Engineer: The target is the bacterial small ribosomal subunit protein bS18: MKLKMSSRLLKKKARRTAQTQKRNCKFCSSEQVRESLDYKNVNLLKGFITERGKILPARISGTCAKHQRVLSTEIKNARIMALLPFTSGQLA

The starting nanobody is: QVQLVESGGGVVQPGRSLRLSCAASGFTFSIFDMGWYRQAPGKQRELVARISDDGSTTNYADSVKGRFTISRDNSKNTMYLQMNSLKPEDTAVYYCAASLDYDDEIYPLHWGQGTQVTVSS

The two are predicted to dock like this:
């Protein structure tokens, strides 16, 4: 059985300082990871989406605001290019 | 598809050793912080050990310090748990788990299916 993120955990993670956020951001902490952030790098992008295909919130992944914006753009580009799924939701 | 597969479990006598492996696929393993968790019958799943994405930081539950060693080989997309001096209280299903934030070891994003470790005389 897979664990789901609780609302308490989400609130706790949202209280991190900006300094702690930068230390935990995978794109701030590694130039190699930052340079590989591209819509064609499906294996990298898959780590930042849920089972349902939703982009993980920055507070969950530790991604800083700057890189979250870039990441979201690359994931959306990958969806348009049919390399990643759109979200699997219920009826619209 | 993100997948984590544990192996290396079994039945052993107290005082013996086992080495667990967790093979990862379908994602870039090297950016994930990893952990081993265990769940004994009737108990909640608990953290055993965790290791940062580059392997530079490790942390252990007090009950396993000095006996268990977590490691990873990012070139093989694999994490390991070396379990020495095993005790009957180490009996549990062992799970590997992946997260994007080292502080997230309590609530990882991806889980394996588990491997049984039984320590009995």
């Amino acid at each position: 059985m897979k664990l789901k993120m609780s609302s308490r955990l989400l609130k706790k993670k949202a209280r991190r300082t900006a300094q702690t956020q930068k230390r935990n951001c995978k794109f701030c902490s590694s130039e190699q990871v930052r340079e590989s952030l591209d819509y064609k790098n499906v294996n990298l992008l898959k780590g930042f989406i849920t089972e349902r295909g939703k982009i993980l919130p920055a507070r969950i992944s530790g991604t800083c605001a700057k890189h979250q914006r870039v990441l979201s753009t690359e994931i959306k580009n990958a969806r348009i290019m049919a390399l990643l799924p759109f979200t699997s939701g219920q009826l619209a | 598809q993100v997948q984590l597969v544990e192996s290396g479990g079994g039945v052993v006598q107290p005082g013996r050793s086992l080495r667990l492996s967790c093979a990862a696929s379908g994602f870039t393993f090297s950016i994930f912080d990893m952990g081993w968790y265990r769940q004994a019958p009737g108990k909640q799943r608990e953290l055993v050990a965790r290791i940062s994405d580059d392997g530079s930081t490790t942390n252990y539950a007090d009950s396993v310090k000095g006996r268990f060693t977590i490691s990873r080989d990012n070139s093989k997309n694999t994490m390991y748990l070396q379990m020495n001096s095993l005790k009957p209280e180490d009996t549990a299903v062992y799970y590997c788990a992946a997260s994007l934030d080292y502080d997230d070891e309590i609530y990882p994003l991806h889980w394996g299916q588990g491997t049984q470790v039984t320590v009995s005389s």

How does it sit?

Analyst: Every structure and outcome here is a prediction, with no binding measured. Numbering is sequential along each chain. The binder's CDR1 hydrogen-bonds through T28 to the backbone of target N43 and L44, sets I31 against target V33, L44 and F48, and rests F32 on target G47. Binder D33 and D53 both form salt bridges with target K26. In CDR3, L100 covers target F48 and S61, L109 meets target L56, and D101 and D104 pair with target R16 and K13, respectively.

Engineer: What happens with S99L and D101G?

Analyst: Predicted binding is reduced. Binder S99 has no stable contact to lose, but glycine cannot keep D101's salt bridge to target R16. The variant has no reliable pose, and either mutation could be responsible.

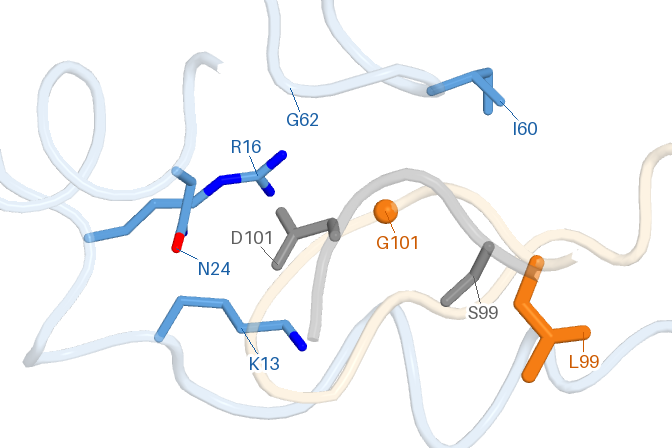
S99L and D101G near target K13 and R16, with old side chains gray, new ones orange and target residues blue. Here and below, any dashes link polar atoms that lie close in one sampled model; the text counts only contacts that most of the models share.

Engineer: And T28M with I106W?

Analyst: Predicted affinity is higher, making this the baseline. M28 keeps the backbone-to-backbone bond with target N43 and lies against N43 and L44. Where I106 only grazes target L3, W106 packs against L9, and binder Y107 gains target L10. Added nonpolar contact may explain the pair's effect.

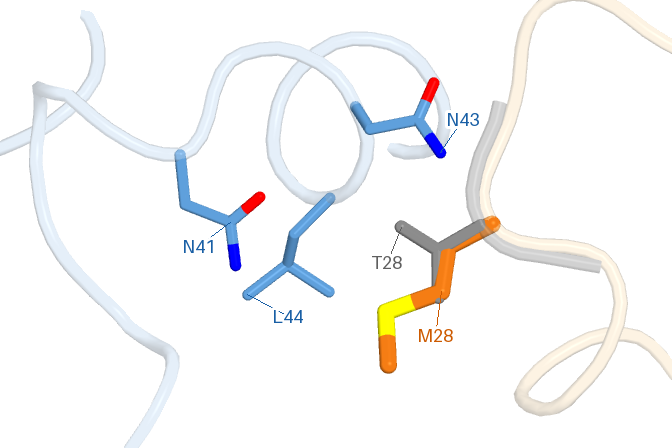
T28M beside target N41, N43 and L44.

Engineer: What about D101G alone?

Analyst: Computed binding goes down. The baseline's D101 bridges target K13 and R16, whereas glycine merely brushes target I60, S61 and G62. The pose shifts, separating binder D104 from target K13 and binder I31 from target L44. A side chain here may help position the loop.

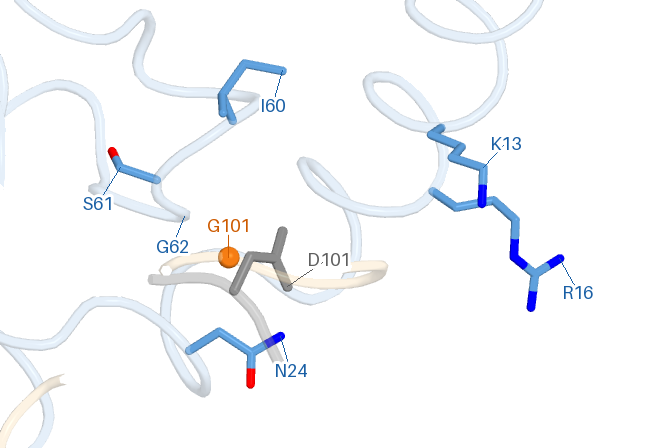
D101G among target K13, R16, I60, S61 and G62.

Engineer: How do M28T and I31K fare?

Analyst: Predicted affinity is far lower, with no dependable pose. Threonine already fits at 28 in the starting design, so suspicion falls on lysine, which would bring charge into the target's hydrophobic V33, L44 and F48 patch.

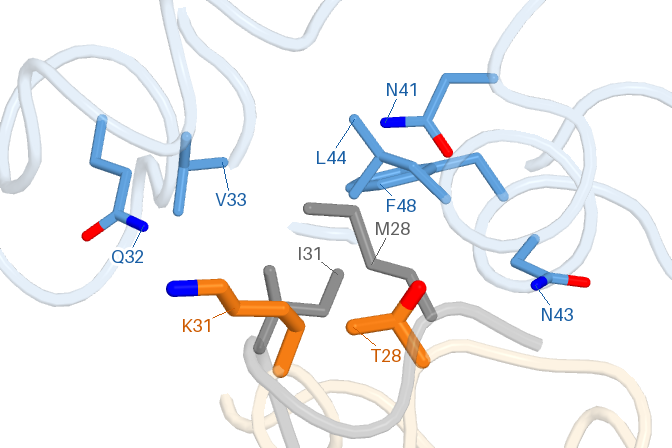
M28T and I31K near target V33, N43, L44 and F48.

Engineer: And M28N with D103Q?

Analyst: The pair is computed to be strongly unfavorable. Polar asparagine may replace methionine poorly against target L44, while glutamine removes a negative charge that skims target R16 and N24. The variant's placement is uncertain, so both explanations are tentative.

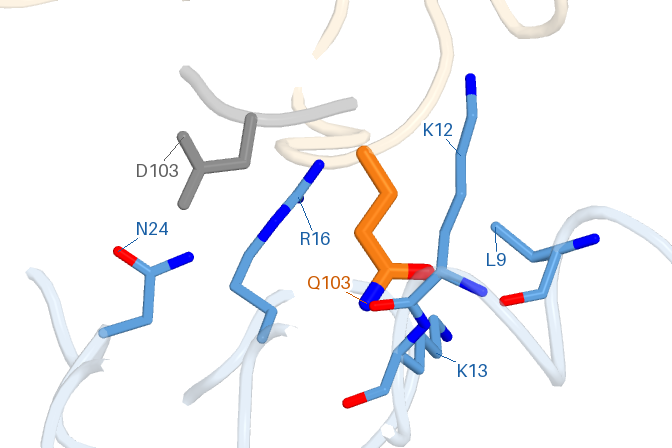
D103Q near target K13, R16 and N24.

Engineer: What do I31G and L100A do?

Analyst: Computed binding goes down sharply, and no clear pose emerges. Both original side chains contact target F48, so trimming them probably strips away central hydrophobic packing.

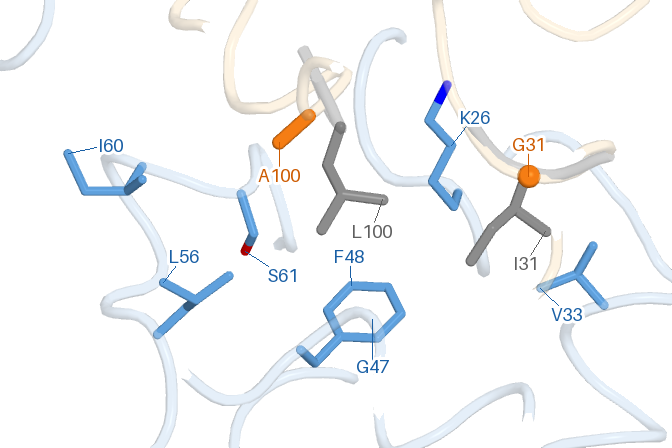
I31G and L100A, laid onto the baseline's pose, near target K26, V33 and F48.

Engineer: How about D53Y with L109F?

Analyst: Predicted binding is greatly reduced. Tyrosine lacks the charge for D53's salt bridge to target K26, and phenylalanine may crowd target L56. Without a trustworthy pose or separate variants, their shares are unknown.

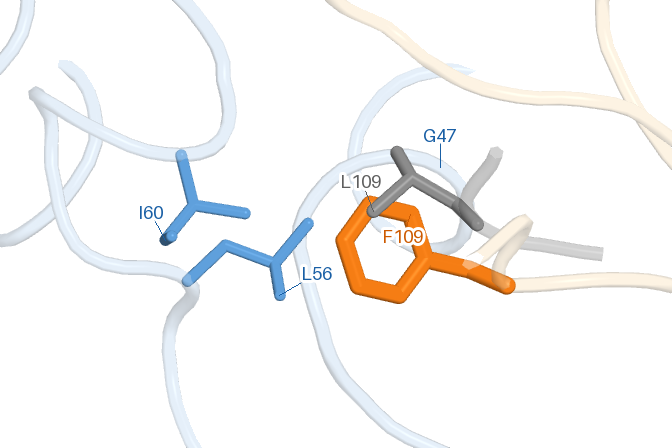
L109F beside target G47, L56 and I60.

Engineer: And D101G with W106G?

Analyst: Predicted affinity is much lower, and the pose is unresolved. The side chains that bridge target K13 and R16 and cover target L9 are gone, and two glycines may also loosen CDR3.

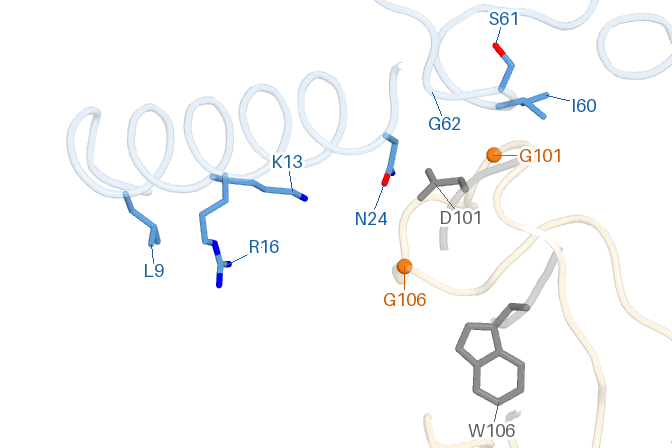
D101G and W106G near target L9, K13 and R16.

Engineer: What comes of D33I and D104R?

Analyst: They are computed to be unfavorable, with no convincing placement. The aspartates pair with target K26 and K13, respectively. Isoleucine cannot do that, and arginine may be repelled by this basic surface.

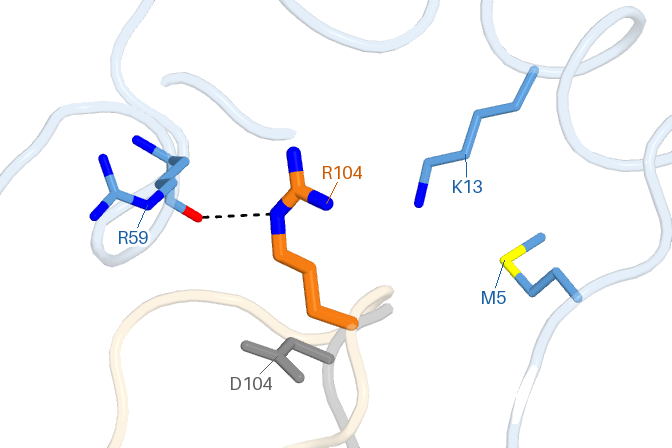
D104R near target M5, K13 and R59.

Engineer: What about I31L with F32W?

Analyst: Computed binding falls steeply. Both positions stay hydrophobic, so shape may matter: leucine branches differently against target V33 and F48, and tryptophan needs more room over target G47. The pose is too uncertain to confirm either idea.

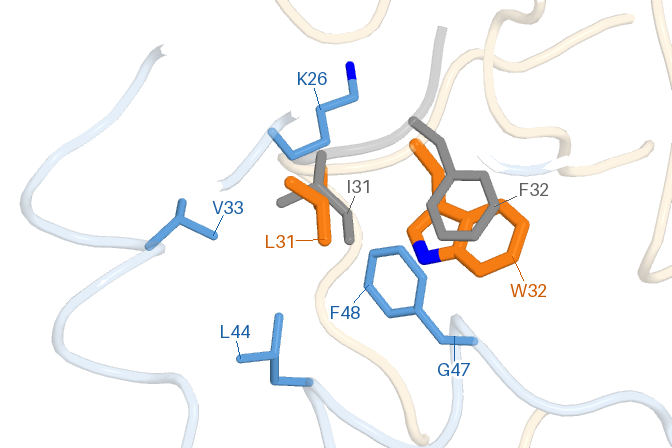
I31L and F32W beside target V33, G47 and F48.

Engineer: And D54S?

Analyst: Predicted binding is essentially unchanged, so the baseline stands. Neither residue at this CDR2 position makes lasting contact with the target.

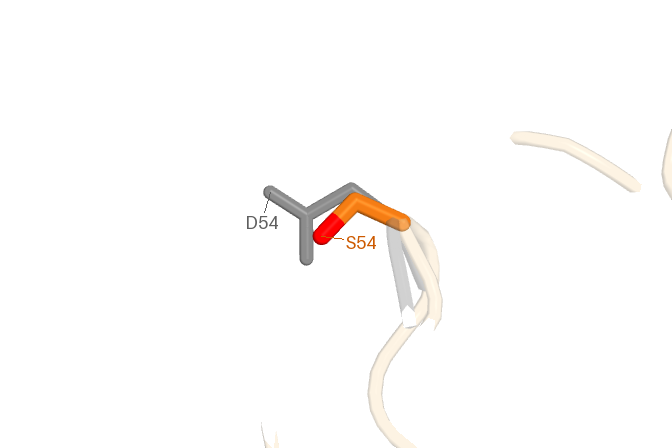
D54S, with no target residue close enough to draw.

Engineer: How do D101Y and D103W fare?

Analyst: Predicted affinity is lower, without a settled pose. Bulky aromatics replace two acids, giving up D101's bridges to target K13 and R16, and plausibly suit that charged region less well.

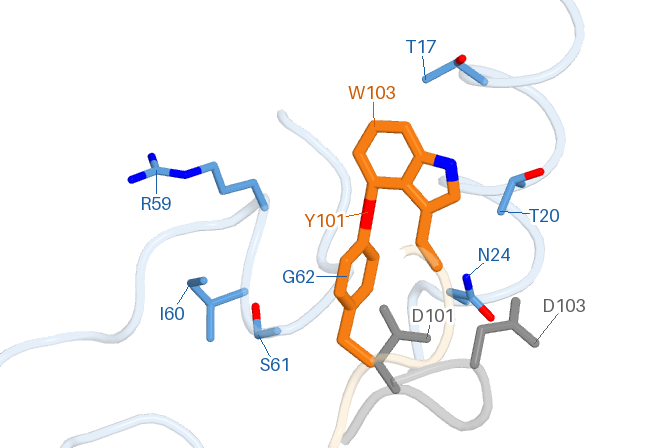
D101Y and D103W near target T20, N24 and I60.

Engineer: And D104W with Y107D?

Analyst: Predicted binding is heavily reduced. Tryptophan cannot form D104's salt bridge with target K13, and aspartate seems a poor substitute for Y107's ring against target M5 and L10. Where the variant sits is unclear.

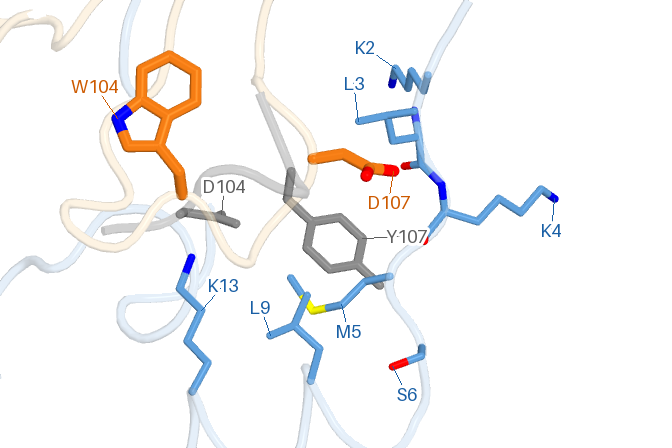
D104W and Y107D, laid onto the baseline's pose, near target M5, L9 and K13.

Engineer: What does W106P do?

Analyst: Computed binding goes up, and proline joins the baseline. It gives up tryptophan's packing on target L9 and only grazes K13. However, binder E105 now meets L9, and binder D103 bridges target K13 and R16. Binder D104 loses K13, and M28 loses its backbone bond to target N43. Proline's constrained backbone may favor a better loop arrangement.

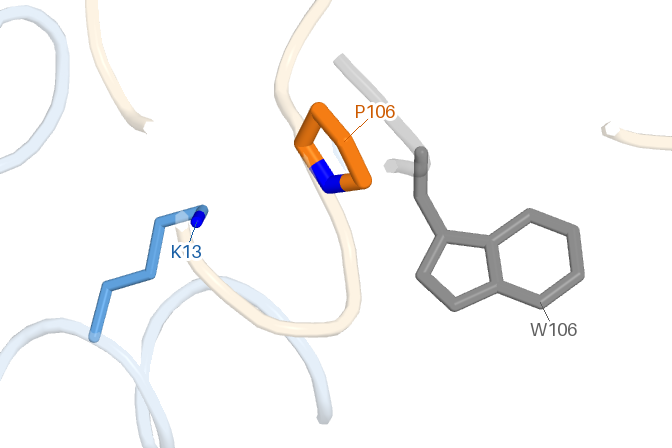
W106P near target K13, with the old binder laid onto the new pose.

Engineer: How about M28T with L109V?

Analyst: Predicted binding is improved, and both carry forward. T28 restores the backbone bond to target N43 and hydrogen-bonds to L44's backbone, while the smaller V109 still contacts target L56. Binder V2, Y107 and H110 gain contacts with target K46, K13 and G47, respectively. That suggests closer seating, though neither mutation can be credited alone.

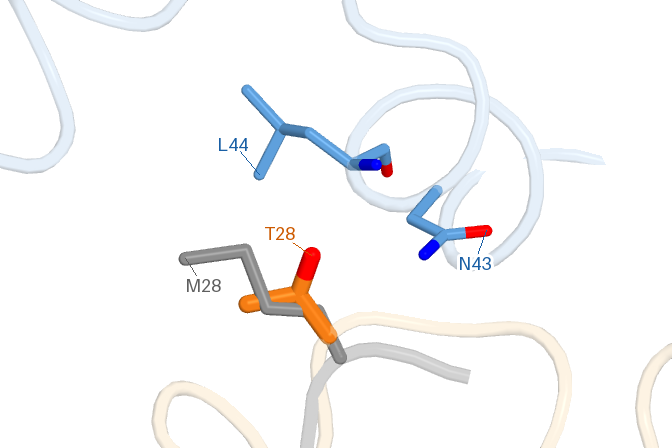
M28T beside target N43 and L44.

Engineer: And D54S with D101T?

Analyst: Predicted affinity is higher, so both enter the baseline. Position 54 still has no stable contact, and D54S alone is neutral on an earlier baseline, which points to D101T. Threonine trades the bridges to target K13 and R16 for packing on target N24, and binder Y107 leaves K13. These contacts don't readily explain the gain, though threonine may support the loop where glycine cannot.

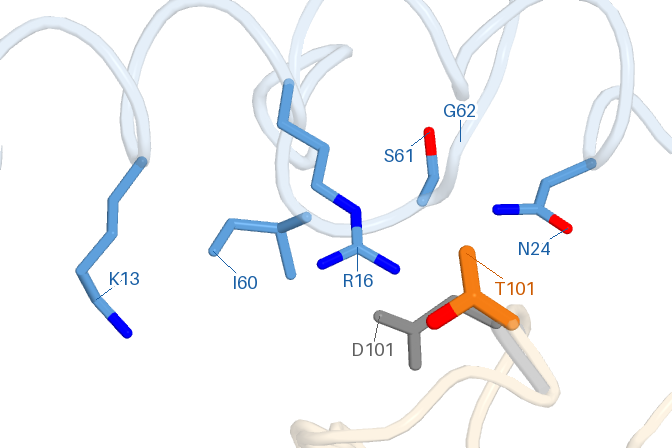
D101T near target K13, R16 and N24.

Engineer: Which design is best overall?

Analyst: The one carrying D54S, D101T, I106P and L109V relative to the start: QVQLVESGGGVVQPGRSLRLSCAASGFTFSIFDMGWYRQAPGKQRELVARISDSGSTTNYADSVKGRFTISRDNSKNTMYLQMNSLKPEDTAVYYCAASLTYDDEPYPVHWGQGTQVTVSS

Its predicted affinity is far higher than the starting design's, with moderate confidence in the modelled interface.

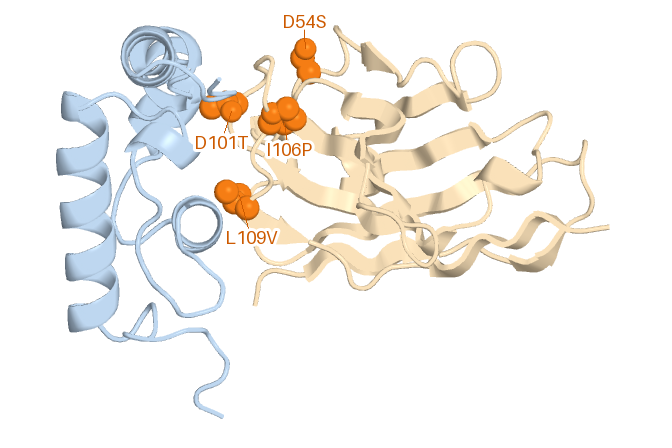
The final complex, with the target pale blue, the binder pale orange and side chains differing from the start as orange spheres.

Engineer: What does this target want from a binder?

Analyst: The predictions favor hydrophobic I31 and L100 around target F48, aromatic F32 on target G47, and acidic D33 and D53 at target K26. Around these, binder T28 and H110 hydrogen-bond to the target's backbone, and compact V109 meets target L56. In CDR3, they favor threonine at 101 against target N24 and proline at 106, with Y107 ending up on target I60.

They disfavor glycine at 101. Paired mutations, which give less certain evidence, also argue against charging or reshaping I31, shrinking L100, enlarging F32 or residue 109, making Y107 acidic, and removing the acids that face target K26.